The starting design is a 118-residue nanobody (VHH) modelled against a DUF4440 domain-containing protein from Flavobacteriaceae. It lies across a largely acidic patch of helix, loop and strand, with CDR2 making much of the contact. All structures and outcomes here are a model's predictions, not measurements.

Target sequence: MKQLLFLFLFTLGFLSHAQNQKYQTVEETVNTMLEVISVEIGEEPDWDTYRNLFLPTAQKILLNPKAKNPSNRARSFSVEEFIRYVGPLYGRDGFDEVVTGLTVNEFNGVANAFQSYHAKNLTGTYDKKGINCYQLVWVDGRWWIASTTWAAENEEHKIPEKYLNASK

Starting nanobody: EVQLVESGGGLVQPGGSLRLSCAASGFTLSDYRMSWVRQAPGKGLEWIGRIGGTGYTKYNPSLQSLVTISRDNSKNTLYLQMNSLRAEDTATYYCARFDDETFTFDYWGQGTTVTVSS

A model of the two together, with the target as the first chain:
Amino acid sequence: MKQLLFLFLFTLGFLSHAQNQKYQTVEETVNTMLEVISVEIGEEPDWDTYRNLFLPTAQKILLNPKAKNPSNRARSFSVEEFIRYVGPLYGRDGFDEVVTGLTVNEFNGVANAFQSYHAKNLTGTYDKKGINCYQLVWVDGRWWIASTTWAAENEEHKIPEKYLNASK
Amino acid sequence: EVQLVESGGGLVQPGGSLRLSCAASGFTLSDYRMSWVRQAPGKGLEWIGRIGGTGYTKYNPSLQSLVTISRDNSKNTLYLQMNSLRAEDTATYYCARFDDETFTFDYWGQGTTVTVSS
């Protein structure tokens, strides 16, 4: 009885570990976010995979300090609010976002990342470069995104070269 | 001297399975989004699916249940597993590399031919 119960618990632990092999690096975790949202016109992103990248409490914050409305200068979204806001746009116009550089710092289950990107829609009305900034935690055998902030390039602020040399 | 070389094509019976390989040289495979594309005799190109740098895969919905894309980074090799093959799967199969600067495919292999016939 006790030996059979011990073997059963050990087997469950092994199966649980095997199922959680994704998101073993910060790079995999943050780059998967861009791969999931890259879609054709009329296609819906895999929002279930997208949600699974984030802690349930994660916030995404767009920095646009020149926005006329002060409340839009640092616009905050939950993951669900972000999906509702961009989903119709990505479905209407398509979207393709690629990584053009990645810088990662890790310590004992916490991390940050600067991920340079180039993003286009497929109708030719959107073409932006910028940086996604991430905070991450290692919990239950994998990385999770705890928050993102991001900003696009503008005429005064180009992506520094040191953040571009990790592009393929 | 970027090169992509497909292999593993041949004659296979309906309902059979086949694994194609794409050996890459001159670049690190996992740094690029890679696609499989096929061309049936007398037809245009049909996109099968892709694998991104993280290993995230995406498939043509009409083929999704029949194919699996994978790679082995230690061998710098891309794979296409095909199951439950039908006569309409007869085609030349190509692997292609996506160029992040132009958002287009910049290198293609020579192709490997799969014939599904009794």

Residues are numbered sequentially along each chain, not by an antibody scheme. In the binder's CDR2, Gly53, Thr54 and Tyr56 gather around the target helix bearing Glu35, while Arg50 and Lys58 reach the following loop, which holds target Ser38 and Glu43. On the strands, binder Arg33 forms a salt bridge with target Asp96, and Asp100 and Phe103 of CDR3 rest against target Val98. Asp31 of CDR1 meets target Lys168. Each candidate is one mutation of the current lead, the best design so far, which is initially this nanobody.

With tyrosine 56 mutated to threonine, the binder is predicted to fall far short of the current lead. Tyr56 lies against target Glu35 and Val36 and hydrogen bonds to target Asp46, whereas the Thr56 candidate cannot be placed reliably on the target. Threonine keeps a hydroxyl but has neither the ring's broad surface nor its reach, so it probably cannot cover the helix and extend to Asp46. Tyr56 stays.

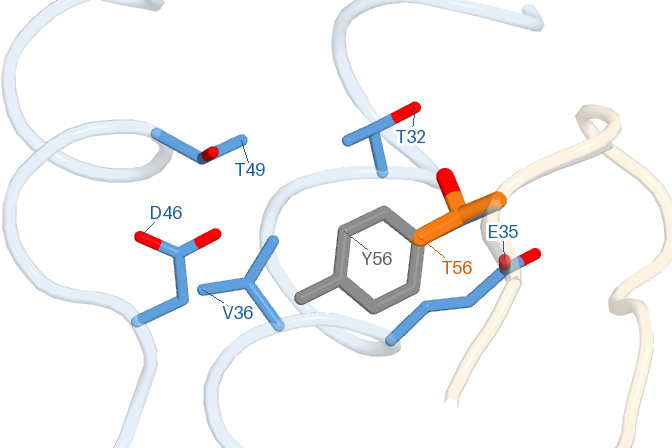
Tyrosine 56 (gray) to threonine (orange), overlaid on the earlier design's pose, with target Thr32, Glu35, Val36, Asp46 and Thr49 in blue. Only one of the repeated predictions is pictured each time, with dashes for its possible hydrogen bonds; the discussion ignores those that don't recur across predictions.

Against the target, the phenylalanine 103 to glutamate candidate is expected to perform far worse than the current lead. The CDR3 ring sits among target Asp96, Val98, His118 and Lys120, and with glutamate no dependable binding arrangement emerges. Even charged and polar residues offer carbon surfaces for a ring to lean on. Glutamate likely gives up that packing while bringing a negative charge close to Asp96. The mutation is dropped.

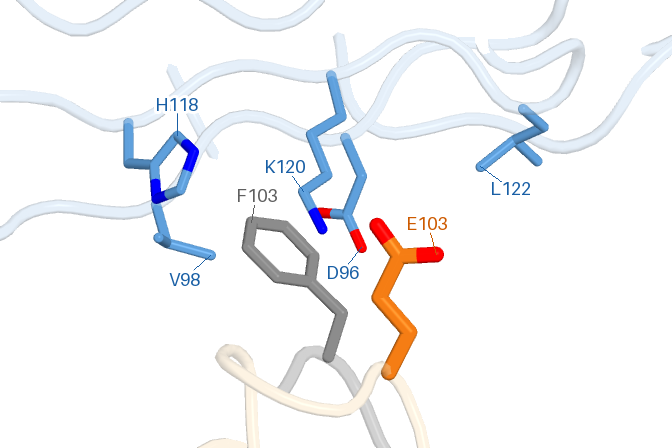
Phenylalanine 103 to glutamate, overlaid on the earlier design's pose, with target Asp96, Val98, His118, Lys120 and Leu122.

Mutate glycine 53 to aspartate, and the binder is predicted to engage the target far less readily. The backbone of Gly53 in CDR2 hydrogen bonds to target Glu35; with Asp53, the position of the whole binder is uncertain. A plausible cause is repulsion between the new carboxylate and Glu35, on which several CDR2 contacts converge. The lead keeps its glycine.

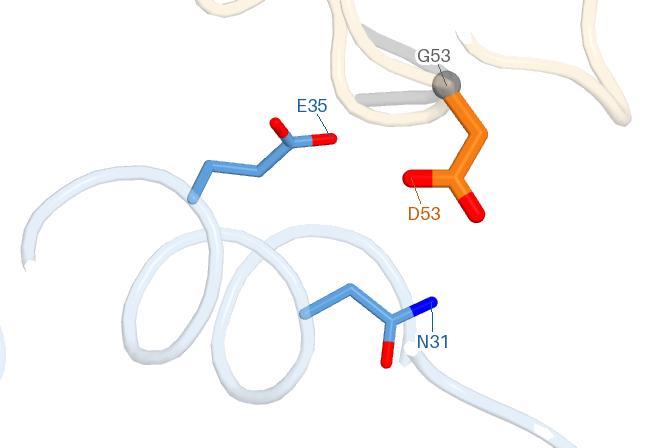
Glycine 53 to aspartate, beside target Asn31 and Glu35.

With arginine 50 changed to leucine, the modelled binder underperforms the current lead by a wide margin. Arg50, at the start of CDR2, donates a hydrogen bond to the backbone of target Ser38. The leucine candidate finds no convincing fit. Leucine is shorter and its side chain cannot hydrogen bond, and losing a positive charge beside an acidic surface may add to the cost. Arg50 is retained.

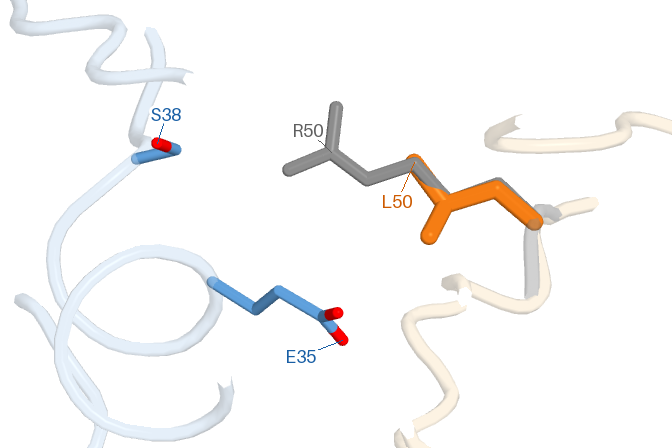
Arginine 50 to leucine, overlaid on the earlier design's pose, with target Glu35 and Ser38.

The aspartate 31 to proline candidate is predicted to perform better against the target than the current lead. Asp31 in CDR1 rests against target Lys168, while Pro31 makes no consistent target contact in this candidate. Instead, binder Asp100 gains a salt bridge with Lys168. Removing a competing carboxylate may free the lysine to pair with CDR3, or proline may steady CDR1. This candidate becomes the current lead.

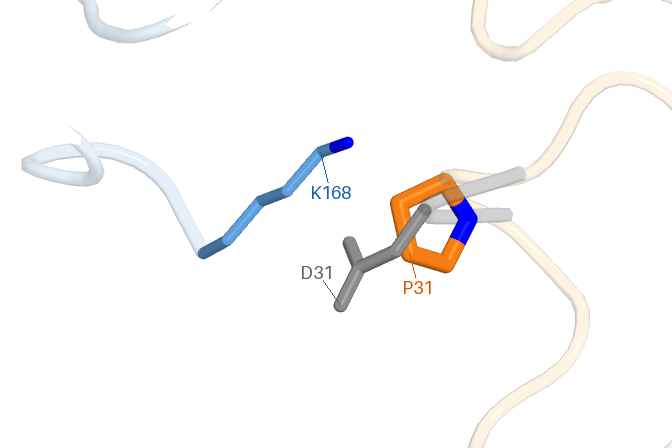
Aspartate 31 to proline, with target Lys168.

Mutate threonine 54 to histidine, and predicted binding drops far below that of the current lead. Thr54 in CDR2 is closely fitted to the target helix: it nestles against Glu28, Asn31 and Glu35, hydrogen bonds to Thr32 and Glu35, and also holds Glu35 through its own backbone. The His54 candidate has no trustworthy placement. The imidazole ring is probably too large for this niche and unable to reproduce the hydroxyl's bonding geometry. Thr54 stays.

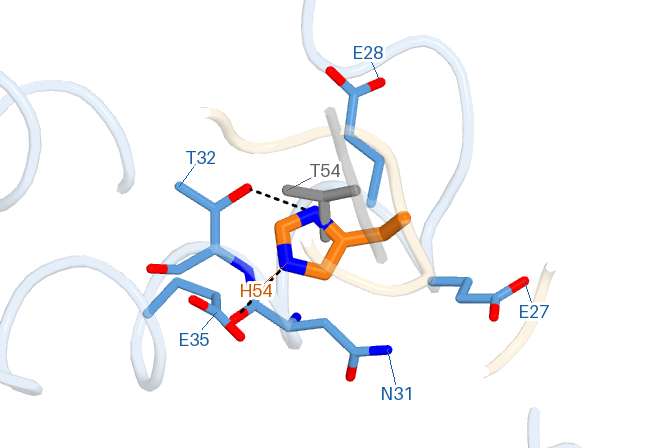
Threonine 54 to histidine, with target Glu27, Glu28, Asn31, Thr32 and Glu35.

With phenylalanine 103 mutated to isoleucine, the binder is computed to trail the current lead badly. The ring's contacts with target Asp96, Val98, His118 and Lys120 give way to a complex too uncertain to interpret. Since both isoleucine and glutamate fare poorly here, unwanted charge cannot be the whole explanation, and hydrophobicity alone is not enough. The site appears to favor the size and flat face of an aromatic ring. The lead keeps Phe103.

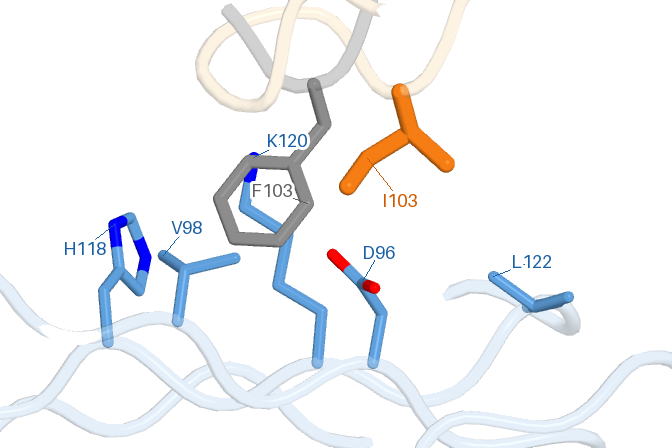
Phenylalanine 103 to isoleucine, with target Asp96, Val98, His118, Lys120 and Leu122.

Against the target, the glutamate 101 to arginine candidate is predicted to perform far better than the current lead. Neither side chain at this CDR3 position touches the target consistently, so direct contacts do not explain the gain. Swapping a negative charge for a positive one may improve longer-range attraction to the acidic site, or it may alter the shape CDR3 prefers. Arg101 joins Pro31 in the current lead.

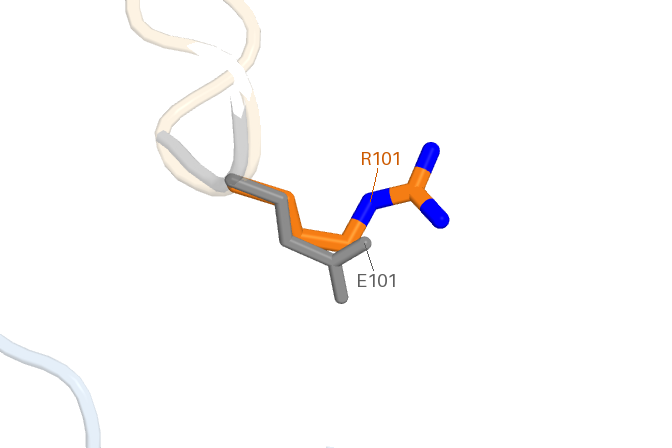
Glutamate 101 to arginine, with no target residue near enough to be drawn.

Mutate lysine 58 to asparagine, and the nanobody is expected to bind less readily than the current lead. Both CDR2 residues hydrogen bond to the backbone of target Ser38, but lysine's salt bridge with target Glu43 becomes an ordinary hydrogen bond. Elsewhere, binder Arg50 gains a salt bridge with target Glu40, and binder Tyr56 loses its hydrogen bond to target Asp46. The new pairing apparently does not make up for what is lost, and Lys58 stays.

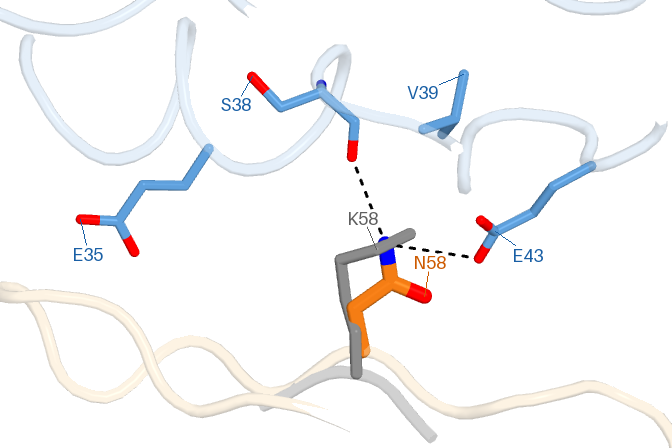
Lysine 58 to asparagine, with target Glu35, Ser38, Val39 and Glu43.

With glycine 53 changed to proline, the binder roughly matches the current lead in the predictions. Proline has no backbone amide hydrogen, and the hydrogen bond to target Glu35 dwindles to a glancing touch. That bond therefore seems dispensable, perhaps because a stiffer loop compensates. The position evidently has room for more than glycine, which points to charge as the likelier problem with aspartate. With no clear gain, the lead keeps Gly53.

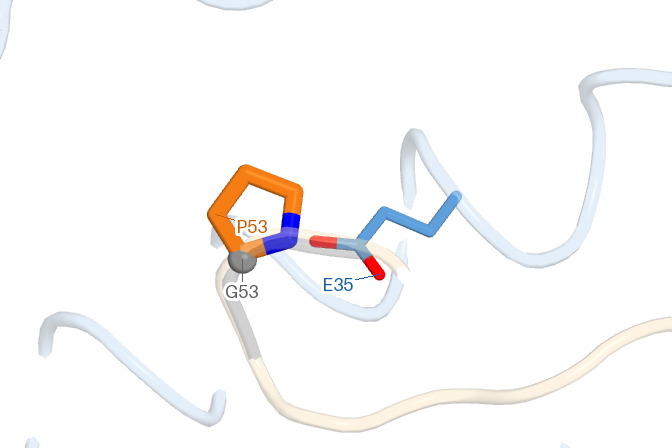
Glycine 53 to proline, beside target Glu35.

The lysine 58 to arginine candidate is predicted to perform about on par with the current lead. Arginine preserves the salt bridge with target Glu43, while its hydrogen bond to the target backbone goes to Glu44 instead of Ser38. Set beside the asparagine result, this suggests that a long, positively charged side chain matters more than the exact backbone partner. The mutation is not carried forward.

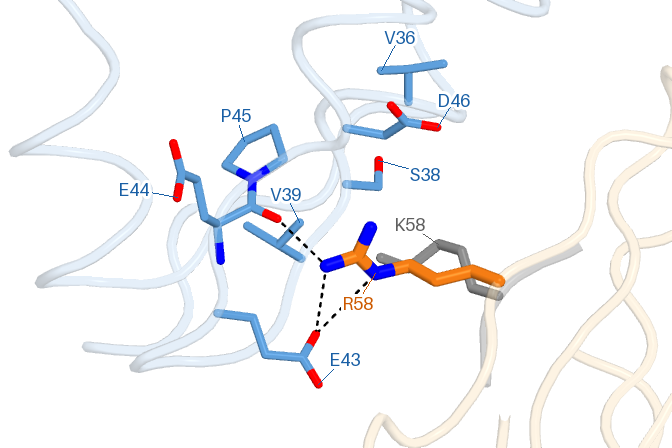
Lysine 58 to arginine, with target residues including Ser38, Glu43, Glu44 and Asp46.

Mutate glycine 52 to histidine, and the nanobody is predicted to bind more readily than the current lead. Gly52 only grazes target Glu35, whereas His52 settles against it. Other CDR2 residues gain contacts too: Arg50 forms a salt bridge with target Glu43, Tyr56 meets target Thr49, and Lys58 hydrogen bonds to the backbone of target Glu44. The ring may fill a gap and seat the whole loop more snugly. His52 joins Pro31 and Arg101 in the current lead.

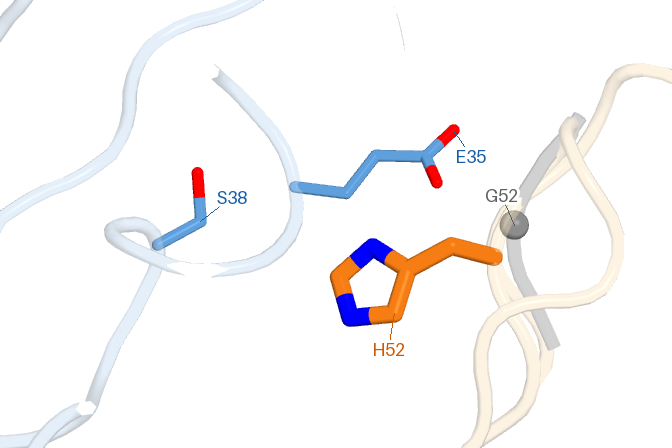
Glycine 52 to histidine, with target Glu35 and Ser38.

With threonine 54 mutated to leucine, the modelled binder falls far behind the current lead. Leucine cannot make the side-chain hydrogen bonds that Thr54 offers target Thr32 and Glu35, and it needs more room beside target Glu28 and Asn31. No reliable complex emerges. Polar histidine and nonpolar leucine both do poorly, suggesting that this niche needs small size, a well-placed hydroxyl, or both. Thr54 is retained.

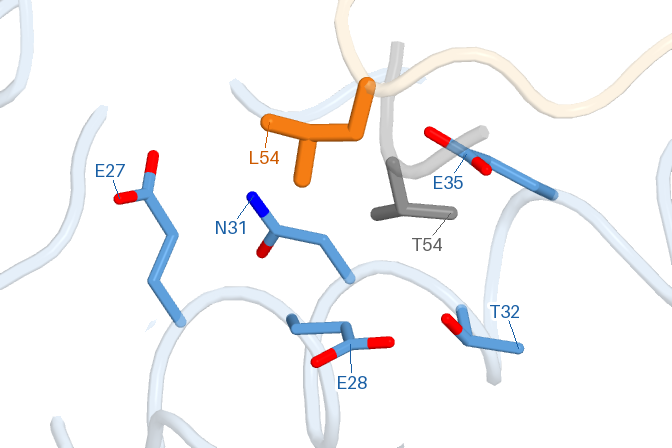
Threonine 54 to leucine, with target Glu27, Glu28, Asn31, Thr32 and Glu35.

Against the target, the lysine 58 to histidine candidate is expected to perform worse than the current lead. In this lead, Lys58 forms a salt bridge with target Glu43 and a hydrogen bond to the backbone of target Glu44. His58 lies against Glu43 and hydrogen bonds to it, but keeps neither original interaction. Histidine is shorter and mostly uncharged at neutral pH, so, as with asparagine, the missing charge pair is the likely cost. Lys58 stays.

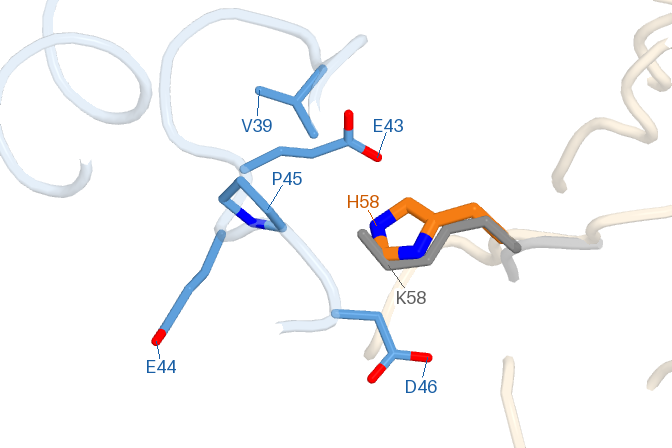
Lysine 58 to histidine, with target Val39, Glu43, Glu44, Pro45 and Asp46.

Mutate aspartate 100 to asparagine, and predicted binding is weaker than for the current lead. This CDR3 residue still rests on target Val98 but trades its salt bridge with target Lys168 for a hydrogen bond to the backbone of target Val99. The binder's CDR2 also loosens: Arg50 loses its salt bridge with target Glu43, Gly53 its hydrogen bond to target Glu35, and Tyr56 its contact with target Thr49. The two side chains are nearly the same shape, so the charge probably helps hold the binder in position. Asp100 is kept.

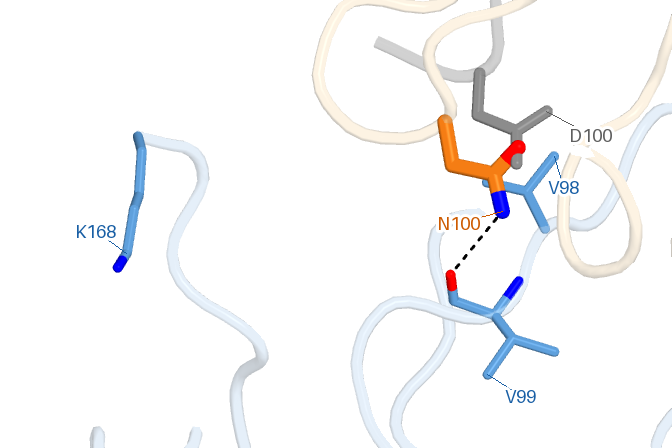
Aspartate 100 to asparagine, with target Val98, Val99 and Lys168.

The best design overall carries three mutations: aspartate 31 to proline, glycine 52 to histidine and glutamate 101 to arginine. It is predicted to bind far better than the starting nanobody, and its interface is modelled with confidence. In this complex, binder Pro31 and Tyr32 both lie against target Lys168, and binder Tyr56 no longer shows a hydrogen bond to target Asp46.

Final nanobody: EVQLVESGGGLVQPGGSLRLSCAASGFTLSPYRMSWVRQAPGKGLEWIGRIHGTGYTKYNPSLQSLVTISRDNSKNTLYLQMNSLRAEDTATYYCARFDDRTFTFDYWGQGTTVTVSS

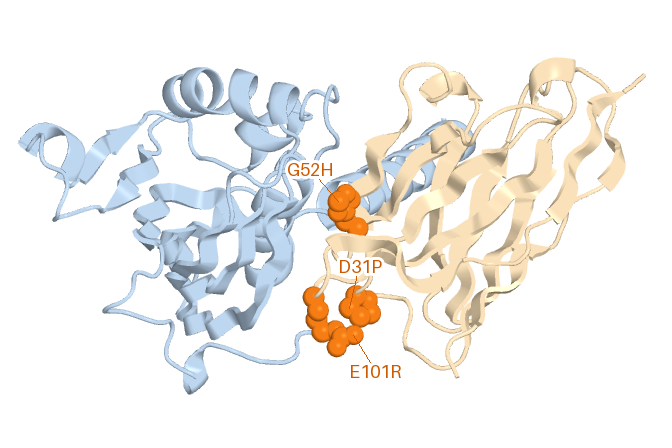
The whole final complex, with the target in pale blue, the binder in pale orange and the side chains that differ from the start as orange spheres.

The predictions favor a binder that fits closely around target Glu35 and also covers the strands near target Val98. On the helix, that means a small hydroxyl-bearing threonine at binder position 54, the long aromatic side chain of tyrosine at 56, and histidine rather than glycine at 52. On the strands, it means a flat phenylalanine ring at 103. The target's acidic loop favors arginine at binder position 50 and lysine or arginine at 58, while target Lys168 favors a negatively charged partner at 100. Proline at 31 and arginine at 101 are preferred to the original acidic residues, the latter without steady target contact. Binder Arg33 pairs with target Asp96 in both the starting and final designs, but its importance is untested.

The predictions argue against bulkier residues at binder position 54, losing the ring at 56 or 103, and neutralizing the charges at 50, 58 or 100. Position 53 accepts glycine or proline but not aspartate. More broadly, they favor positive charge toward this acidic site, with negative charge reserved for a spot where it forms a salt bridge.